# Mutating a nanobody against the FAD assembly factor SdhE

SdhE is a small protein that helps attach the FAD cofactor to succinate dehydrogenase. Our target is the version from Ectothiorhodospiraceae, and our binder is a 117-residue nanobody.

Target sequence: MDTAAVRKRLRWRCRRGTKELDLLLERFLEDRFAQLDSHDQAAFERLLGLEDHFLQDWLIAGQSPTDGELHRIVELIRTTEFSPPR

Starting nanobody: DVQLVESGGGVVQPGGSLRLSCVASGYPVKDLISGWYRQAPGKEREKVAHITLDGRTYYADSAKGRFTISRDESKNTVYLQMNSLRPEDTAAYYCRAFDIPLFRQYWGQGTLVTVSS

A model of the two together, with the target as the first chain:
Amino acid sequence: MDTAAVRKRLRWRCRRGTKELDLLLERFLEDRFAQLDSHDQAAFERLLGLEDHFLQDWLIAGQSPTDGELHRIVELIRTTEFSPPR
Amino acid sequence: DVQLVESGGGVVQPGGSLRLSCVASGYPVKDLISGWYRQAPGKEREKVAHITLDGRTYYADSAKGRFTISRDESKNTVYLQMNSLRPEDTAAYYCRAFDIPLFRQYWGQGTLVTVSS
């Protein structure tokens, strides 16, 4: 996948208008998206298409999606990007 | 570092109200995402409500219309106003604070709410 053009388009979609979601999503896009396989990349794009209350519940409030592909991408965002001092 | 102390729990009759308080120390609550969670015996902990950095609120379906989360920055306190309480609201209620830049969460020790029929 062409990373520069895709990242620019997705960066616009990462801007949800709350500091916490913007930070999490933009950092994940910049740091991890290009290394994901195609299934996880599609799951990330699908996640960005959902309403903010789902993203708040899953990324901020510690809840989990029931959909397996969404669950996986949510876990990747929560555990990889935002616990860097391991 | 950050310490959270809950209070306001107790025993109430169905239909009653309680206000839970969570006093934070060691960090300004305005810079933390705060939430209330509950755990009934034998069940997993579940979100009740959370409040974002810019003050937007989000509720679990079970809490919508009955519970209100709020934040008082001058008292460094987060509240949960619980109205129209039902026996299924019986649980230990926990305050959570979440620091997004460090991806670090903090929990209180909990306050017990019992709604007896």

The site is mostly helical. It takes in one stretch of SdhE from Gly17 to Arg27, another from Gln56 to Gln63, and a patch around Arg78 and Phe82. The nanobody meets it with its three binding loops, CDR1 to CDR3, and part of its framework. Residues are numbered sequentially along each chain, with no antibody numbering scheme.

Every structure and binding outcome here is computed rather than measured. Each round applies mutations chosen by a script to the parent sequence, meaning the best design so far.

Round 1. Does valine in place of Ile33, with glutamate in place of Pro101, compromise binding relative to the parent sequence? Prediction: no, it's an improvement. In CDR1, the smaller Val33 rests against the target's Glu20 and Ile60, just as isoleucine does. In CDR3, Pro101 has no lasting contact, while Glu101 grazes the target's Leu23. These small differences don't explain the gain or tell us which mutation supplies it. Both are carried forward.

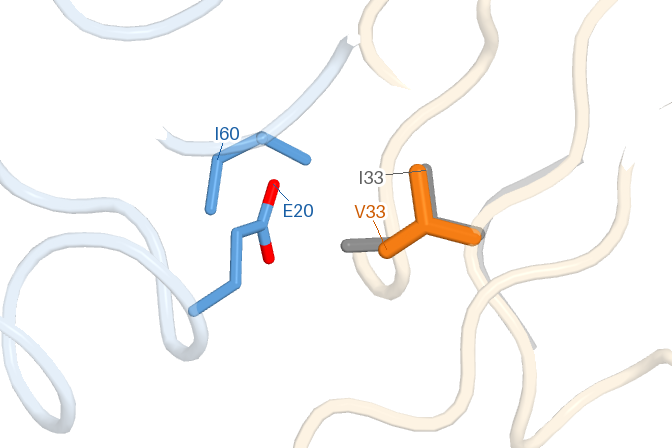
Valine in place of Ile33 beside target Glu20 and Ile60, with the old side chain in gray, the new one in orange and target residues in blue. Only one of the repeated predictions is pictured each time, with dashes for its possible hydrogen bonds; only those that persist from model to model count as bonds in the text.

Round 2. Would alanine in place of Thr57 strengthen the nanobody's grip? Prediction: no, binding stays roughly where it was. Neither side chain at this CDR2 position makes steady contact with SdhE. The neighboring nanobody residue, Arg56, loses its hydrogen bond to the target's Gly17 backbone and its packing against Thr18, apparently at little cost. The parent sequence keeps threonine.

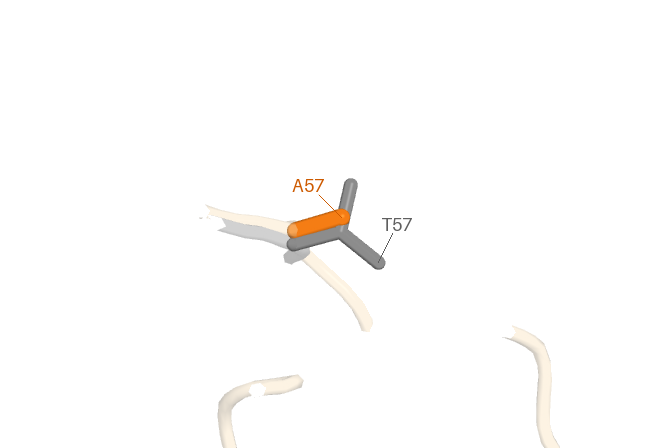
Alanine in place of Thr57, with no target residue near enough to draw.

Round 3. Good or bad for binding: glycine in place of Tyr58? Prediction: bad, by a wide margin. This CDR2 tyrosine lies against the target's His53 and Gln56, and without it the nanobody cannot be placed reliably on SdhE. Glycine removes the whole side chain and makes the backbone more flexible, and either effect could contribute. Tyr58 stays.

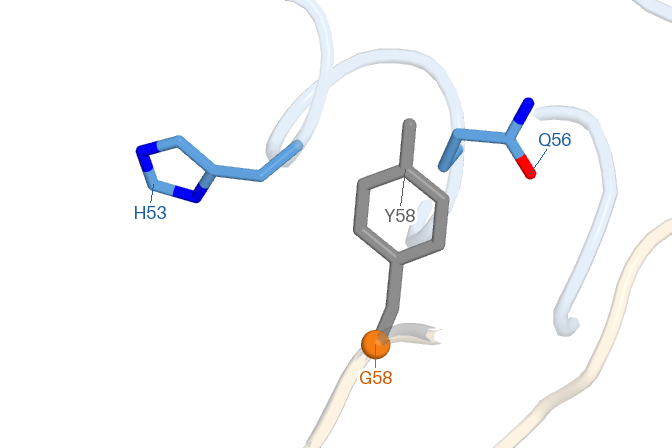
Glycine in place of Tyr58, overlaid on the parent's pose near target His53 and Gln56.

Round 4. Is the variant with phenylalanine in place of Tyr58 and lysine in place of Arg96 a stronger binder? Prediction: no, it's a weaker one. Phe58 preserves the ring's contacts with the target's His53 and Gln56. In CDR3, Arg96 hydrogen-bonds to the backbone of target Ile60 and leans on Ala61, whereas the shorter lysine only brushes Ile60, Ala61 and Gly62. That lost bond is a plausible cause, but the missing tyrosine hydroxyl could also matter. Neither mutation is kept.

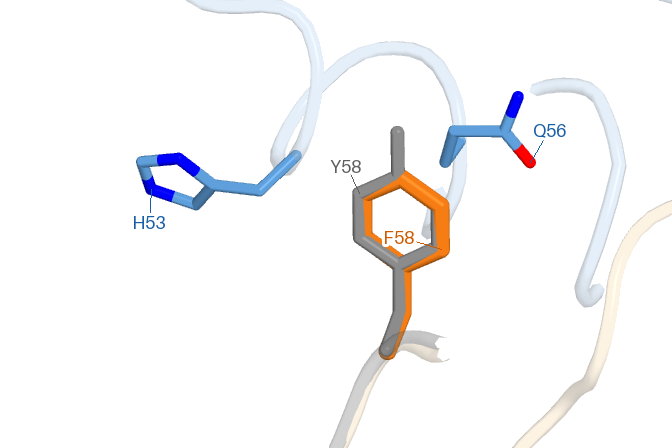
Phenylalanine in place of Tyr58, with target His53 and Gln56.

Round 5. What verdict describes the effect on binding of proline in place of Tyr58 and glycine in place of Leu102? Prediction: decline. The drop is large, and no trustworthy bound arrangement emerges. Leu102 in CDR3 has no stable contact to lose, so suspicion falls on removing the ring that meets the target's His53 and Gln56. Proline and glycine could also each reshape their loops. The pair is discarded.

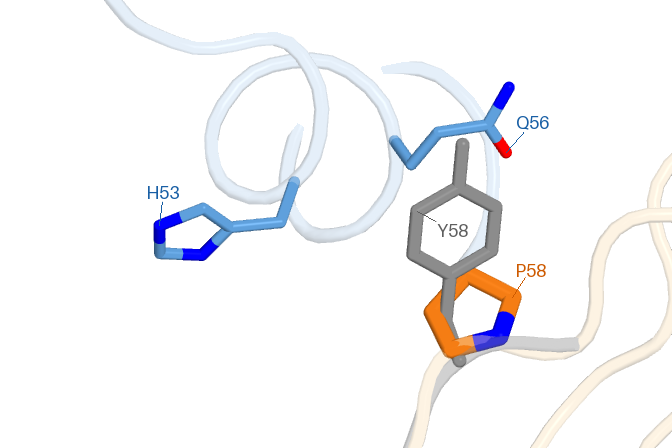
Proline in place of Tyr58, superimposed on the parent's pose beside target His53 and Gln56.

Round 6. True or false: tryptophan in place of Leu53 changes binding very little? Prediction: false; binding deteriorates. Leu53 in CDR2 sits against the target's Lys19. Tryptophan keeps that contact and adds a hydrogen bond to target Glu20, so the contacts alone don't account for the loss. The parent sequence retains leucine.

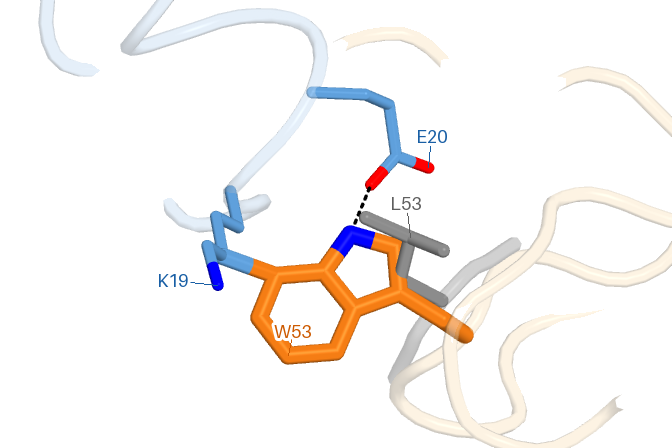
Tryptophan in place of Leu53, with target Lys19 and Glu20.

Round 7. Does leucine in place of Thr52 compromise binding? Prediction: no, it improves it. Threonine at this CDR2 position touches only the target's Glu20, while leucine also reaches Thr18 and Gln56. Elsewhere, the nanobody's Leu53 settles against target Glu20 and its Phe98 against target Ile60, although Tyr58 loses touch with target His53. The longer, nonpolar side chain probably helps by filling space between two stretches of the site. Leu52 joins the parent sequence.

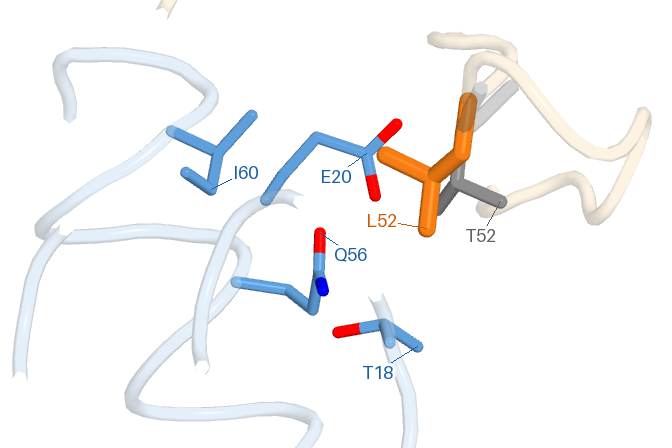
Leucine in place of Thr52, among target Thr18, Glu20, Gln56 and Ile60.

Round 8. Would valine in place of His50, together with tyrosine in place of Arg56, tighten the hold on SdhE? Prediction: no, it greatly weakens the grip. His50 hydrogen-bonds to the target's Gln56 and presses against both Gln56 and Ala61, but valine scarcely reaches Ala61. Tyr56 makes neither of arginine's contacts, with the target's Gly17 backbone and Thr18. The nanobody's Val33, Lys47 and Leu52 also lose some packing, while Tyr37 and Ile100 gain some. Round 2 tolerates losing the Arg56 contacts, which points toward His50 without isolating it. Both mutations are dropped.

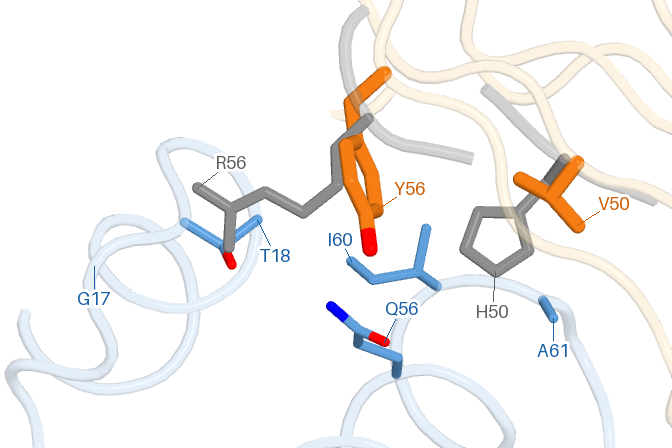
Valine in place of His50 and tyrosine in place of Arg56, with target Gly17, Thr18, Gln56, Ile60 and Ala61.

Round 9. Good or bad for binding: aspartate in place of Tyr58? Prediction: very bad. A ring resting on the target's Gln56 gives way to a negative charge close to the target's Asp57, which likely repels it. The nanobody's His50 also loses its hydrogen bond to target Gln56 and its packing against Gln56 and Ala61, suggesting that the tyrosine helps hold this area together. The parent sequence is unchanged.

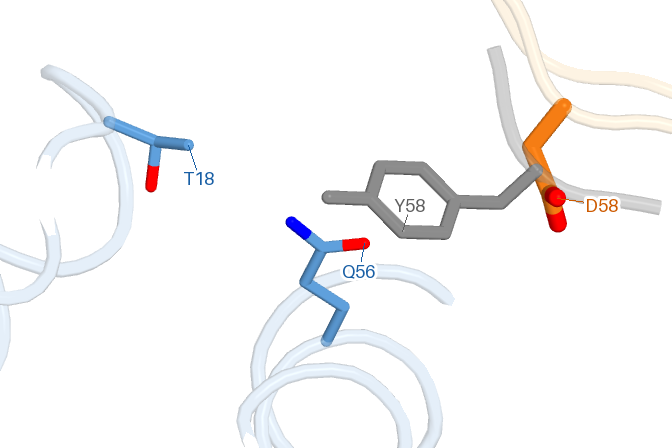
Aspartate in place of Tyr58, with target Thr18 and Gln56.

Round 10. Is the variant with phenylalanine in place of Glu101 a stronger binder? Prediction: no, it binds about as well. Glutamate only skims the target's Leu23 and Arg27, whereas phenylalanine makes firm contact with Leu23. Meanwhile, the nanobody's Phe98 comes away from target Ile60. The new hydrophobic contact brings no clear net benefit, and Glu101 remains.

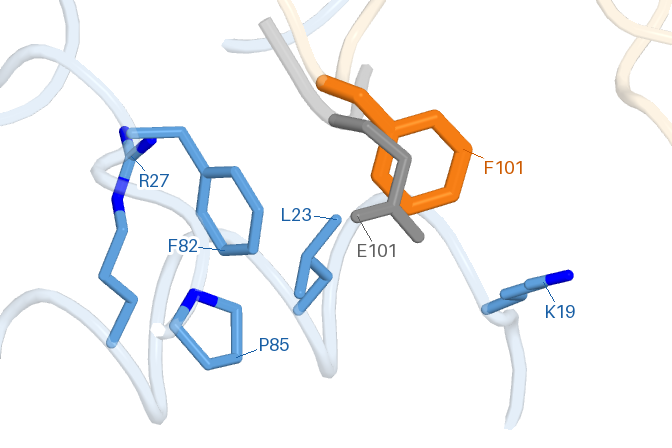
Phenylalanine in place of Glu101, with target Lys19, Leu23, Arg27, Phe82 and Pro85.

Round 11. What is the binding consequence of asparagine in place of Leu52? Prediction: decline. Asparagine hydrogen-bonds to the target's Glu20 and Gln56 but gives up leucine's packing against Thr18 and Gln56. The nanobody's Leu53 trades its backbone hydrogen bond and packing with target Glu20 for contact with Lys19. Polar groups must shed water to pair up, so the new bonds may be worth less than leucine's close fit. Leu52 stays.

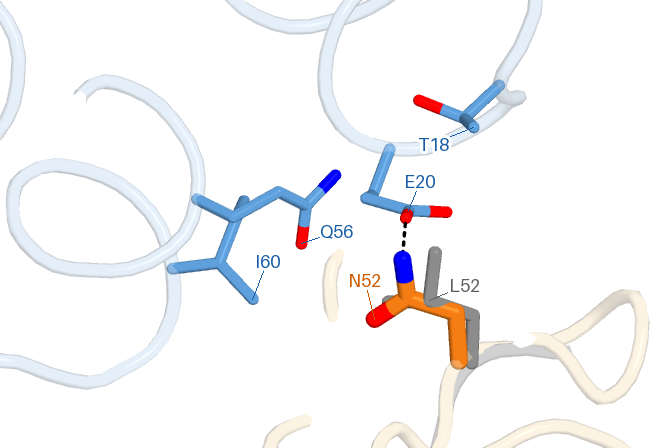
Asparagine in place of Leu52, among target Thr18, Glu20, Gln56 and Ile60.

Round 12. True or false: compared with the parent sequence, tyrosine in place of Glu101 changes binding very little? Prediction: true. Tyrosine lies against the target's Leu23, which glutamate only grazes, and this time no contact is lost elsewhere. With two aromatic rings each matching glutamate, this position seems to contribute little through its side chain. The parent sequence keeps Glu101.

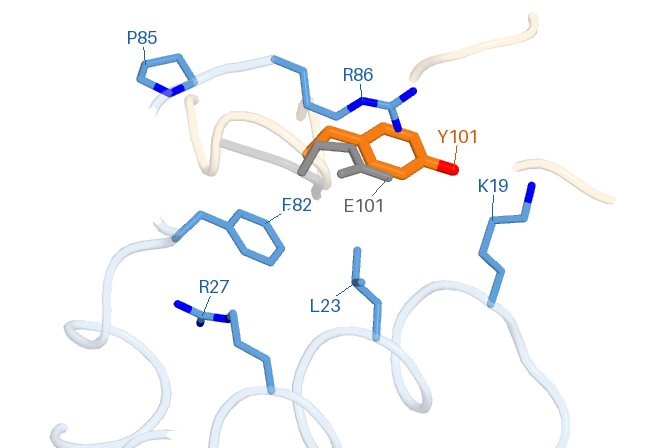
Tyrosine in place of Glu101, with target Lys19, Leu23, Arg27, Phe82, Pro85 and Arg86.

Round 13. Does histidine in place of Tyr58, with threonine in place of Phe98, compromise binding? Prediction: yes, severely. His58 fails to maintain tyrosine's contact with the target's Gln56, and Thr98 hardly reaches the target's Ile60, where phenylalanine rests. The nanobody's His50 also lets go of target Gln56, and its Lys47 of target Ala61. New contacts made by the nanobody's Leu53, Leu102 and Phe103 evidently don't compensate. Either mutation could be responsible, and neither is kept.

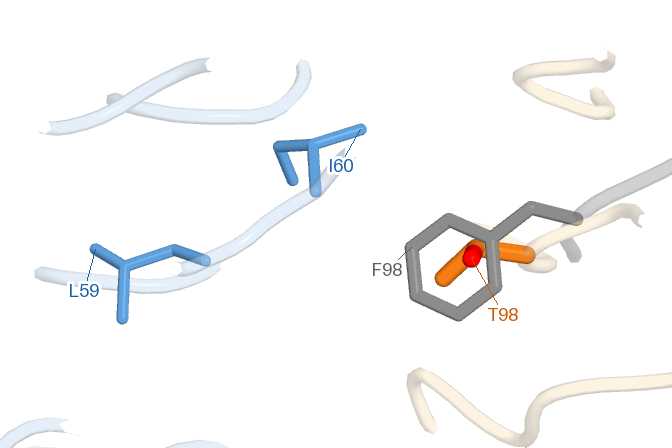
Threonine in place of Phe98, with target Leu59 and Ile60.

Round 14. Would arginine in place of His50 and isoleucine in place of Phe98 strengthen the grip? Prediction: no, they weaken it sharply. In the parent, His50 engages the target's Gln56 and Ala61, and Phe98 covers its Ile60. The variant has no dependable pose, so its contacts can't be read. A long, charged arginine and a branched isoleucine may be poor stand-ins for flat rings, but their effects can't be separated. Both are set aside.

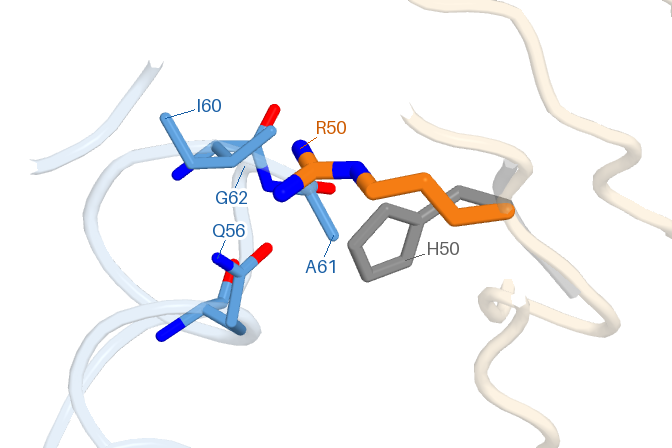
Arginine in place of His50, overlaid on the parent's pose with target Gln56, Ile60, Ala61 and Gly62.

Round 15. Good or bad for binding: phenylalanine in place of Ile100? Prediction: bad. Ile100 in CDR3 nestles against the target's Glu20 and Leu23. Phenylalanine keeps both contacts and adds Leu24, but the nanobody's Phe98 loses its hold on target Ile60. The bulkier side chain may disturb the loop's fit, though round 10 loses the same contact without harm, so the explanation is incomplete. Ile100 remains.

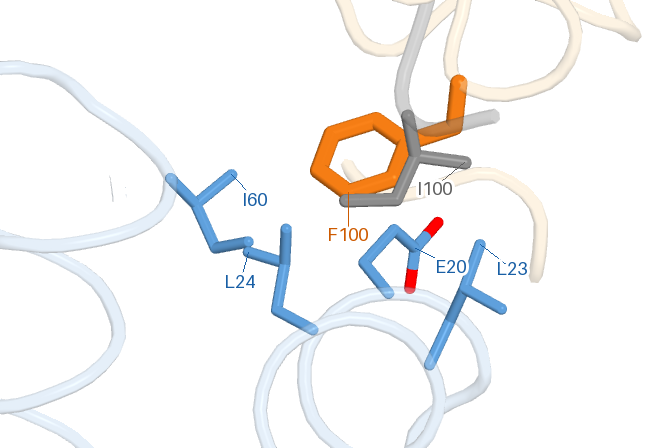
Phenylalanine in place of Ile100, with target Glu20, Leu23, Leu24 and Ile60.

Round 16. Is the variant with tryptophan in place of Arg96 a stronger binder? Prediction: no, it's far weaker. Arginine donates a hydrogen bond to the backbone of the target's Ile60, and with tryptophan no convincing complex forms in the model. A rigid, bulky ring probably can't reproduce the reach and bonding geometry of arginine, a reading that also fits the lysine in round 4. Arg96 stays.

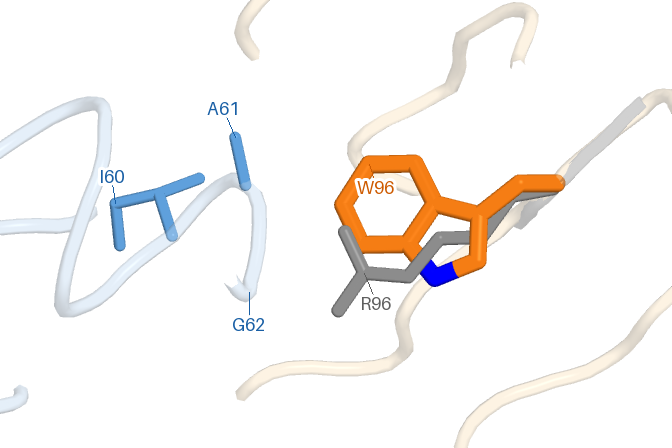
Tryptophan in place of Arg96, laid over the parent's pose near target Ile60, Ala61 and Gly62.

Round 17. Which verdict sums up the effect on binding of leucine in place of Phe103? Prediction: improvement. Both side chains at this CDR3 position contact the target's Leu24, but phenylalanine's other partner on SdhE is Arg78, while leucine's is Phe82. The smaller, more flexible leucine may sit more comfortably against these two hydrophobic residues. Leu103 enters the parent sequence.

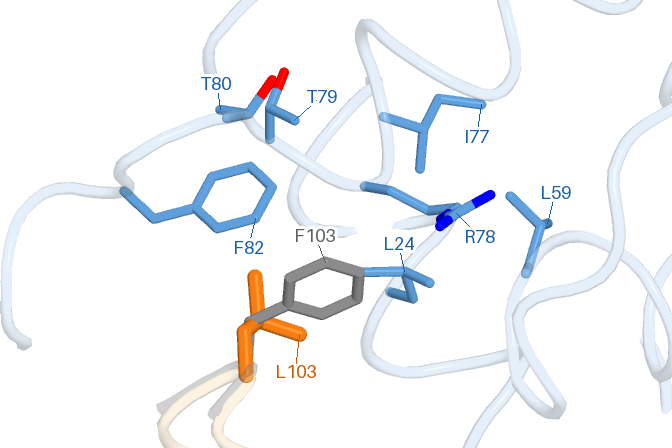
Leucine in place of Phe103, with target residues including Leu24, Leu59, Arg78 and Phe82.

Round 18. True or false: tyrosine in place of Phe98 makes little difference to binding? Prediction: true. Phenylalanine rests on the target's Ile60, while tyrosine makes only glancing contact with Leu59 and Ile60. The position appears to tolerate an added hydroxyl and a looser fit, at least with the ring still present. With nothing gained, the parent sequence keeps Phe98.

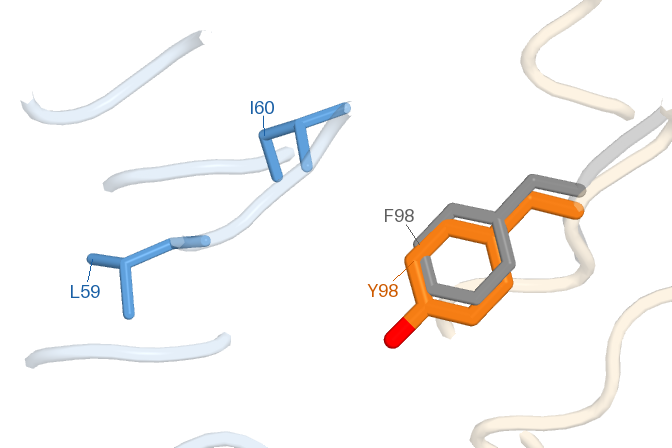
Tyrosine in place of Phe98, with target Leu59 and Ile60.

Round 19. Does glutamine in place of Tyr58 compromise binding relative to the parent sequence? Prediction: yes, heavily. Glutamine still touches the target's Gln56 and even hydrogen-bonds to it. However, the nanobody's His50 loses its own bond and packing with that residue, and its Leu52 parts from target Thr18. As in round 9, the ring seems to support neighboring contacts in a way that a smaller polar side chain cannot. Tyr58 is retained.

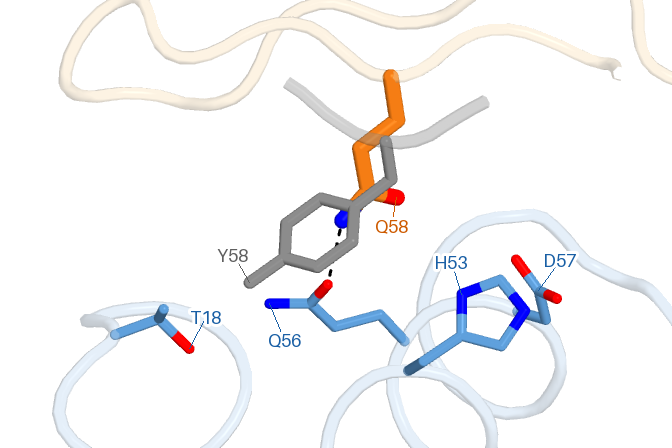
Glutamine in place of Tyr58, with target Thr18, His53, Gln56 and Asp57.

The best design overall comes from round 17. It carries valine in place of Ile33, leucine in place of Thr52, glutamate in place of Pro101 and leucine in place of Phe103. It is predicted to bind far better than the starting nanobody, with moderate confidence in the modelled interface.

Final sequence: DVQLVESGGGVVQPGGSLRLSCVASGYPVKDLVSGWYRQAPGKEREKVAHILLDGRTYYADSAKGRFTISRDESKNTVYLQMNSLRPEDTAAYYCRAFDIELLRQYWGQGTLVTVSS

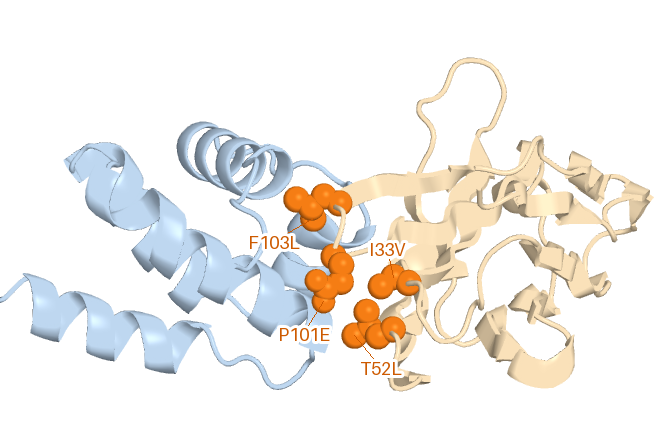
The whole final complex, with SdhE in pale blue, the nanobody in pale orange and the side chains that differ from the start as orange spheres.

So what does SdhE want from a binder? The predictions favor an interface built around the target's Gln56, Ile60 and Ala61. On the nanobody, that means tyrosine at 58 and histidine at 50 to hold Gln56, and arginine at 96 to reach the Ile60 backbone. Single mutations support Tyr58 and Arg96, while the case for His50 rests on paired changes. Either phenylalanine or tyrosine serves at 98. In the framework, Tyr37 bonds to the target's Ala61 backbone and Lys47 forms a salt bridge with its Asp57, though neither is tested here.

Around that core, the predictions favor medium-sized aliphatic side chains: leucine at 52 to span the target's Thr18, Glu20 and Gln56, isoleucine at 100 against its Glu20 and Leu23, and leucine at 103 against its Leu24 and Phe82. Nanobody positions 57 and 101 accept the substitutions tried.

The predictions disfavor small or acidic replacements at nanobody position 58, asparagine at 52, and bulky aromatic rings at 53, 96 and 100. An extra hydrogen bond is no guarantee either: Trp53, Asn52 and Gln58 each form new ones with the target, and each lowers predicted binding.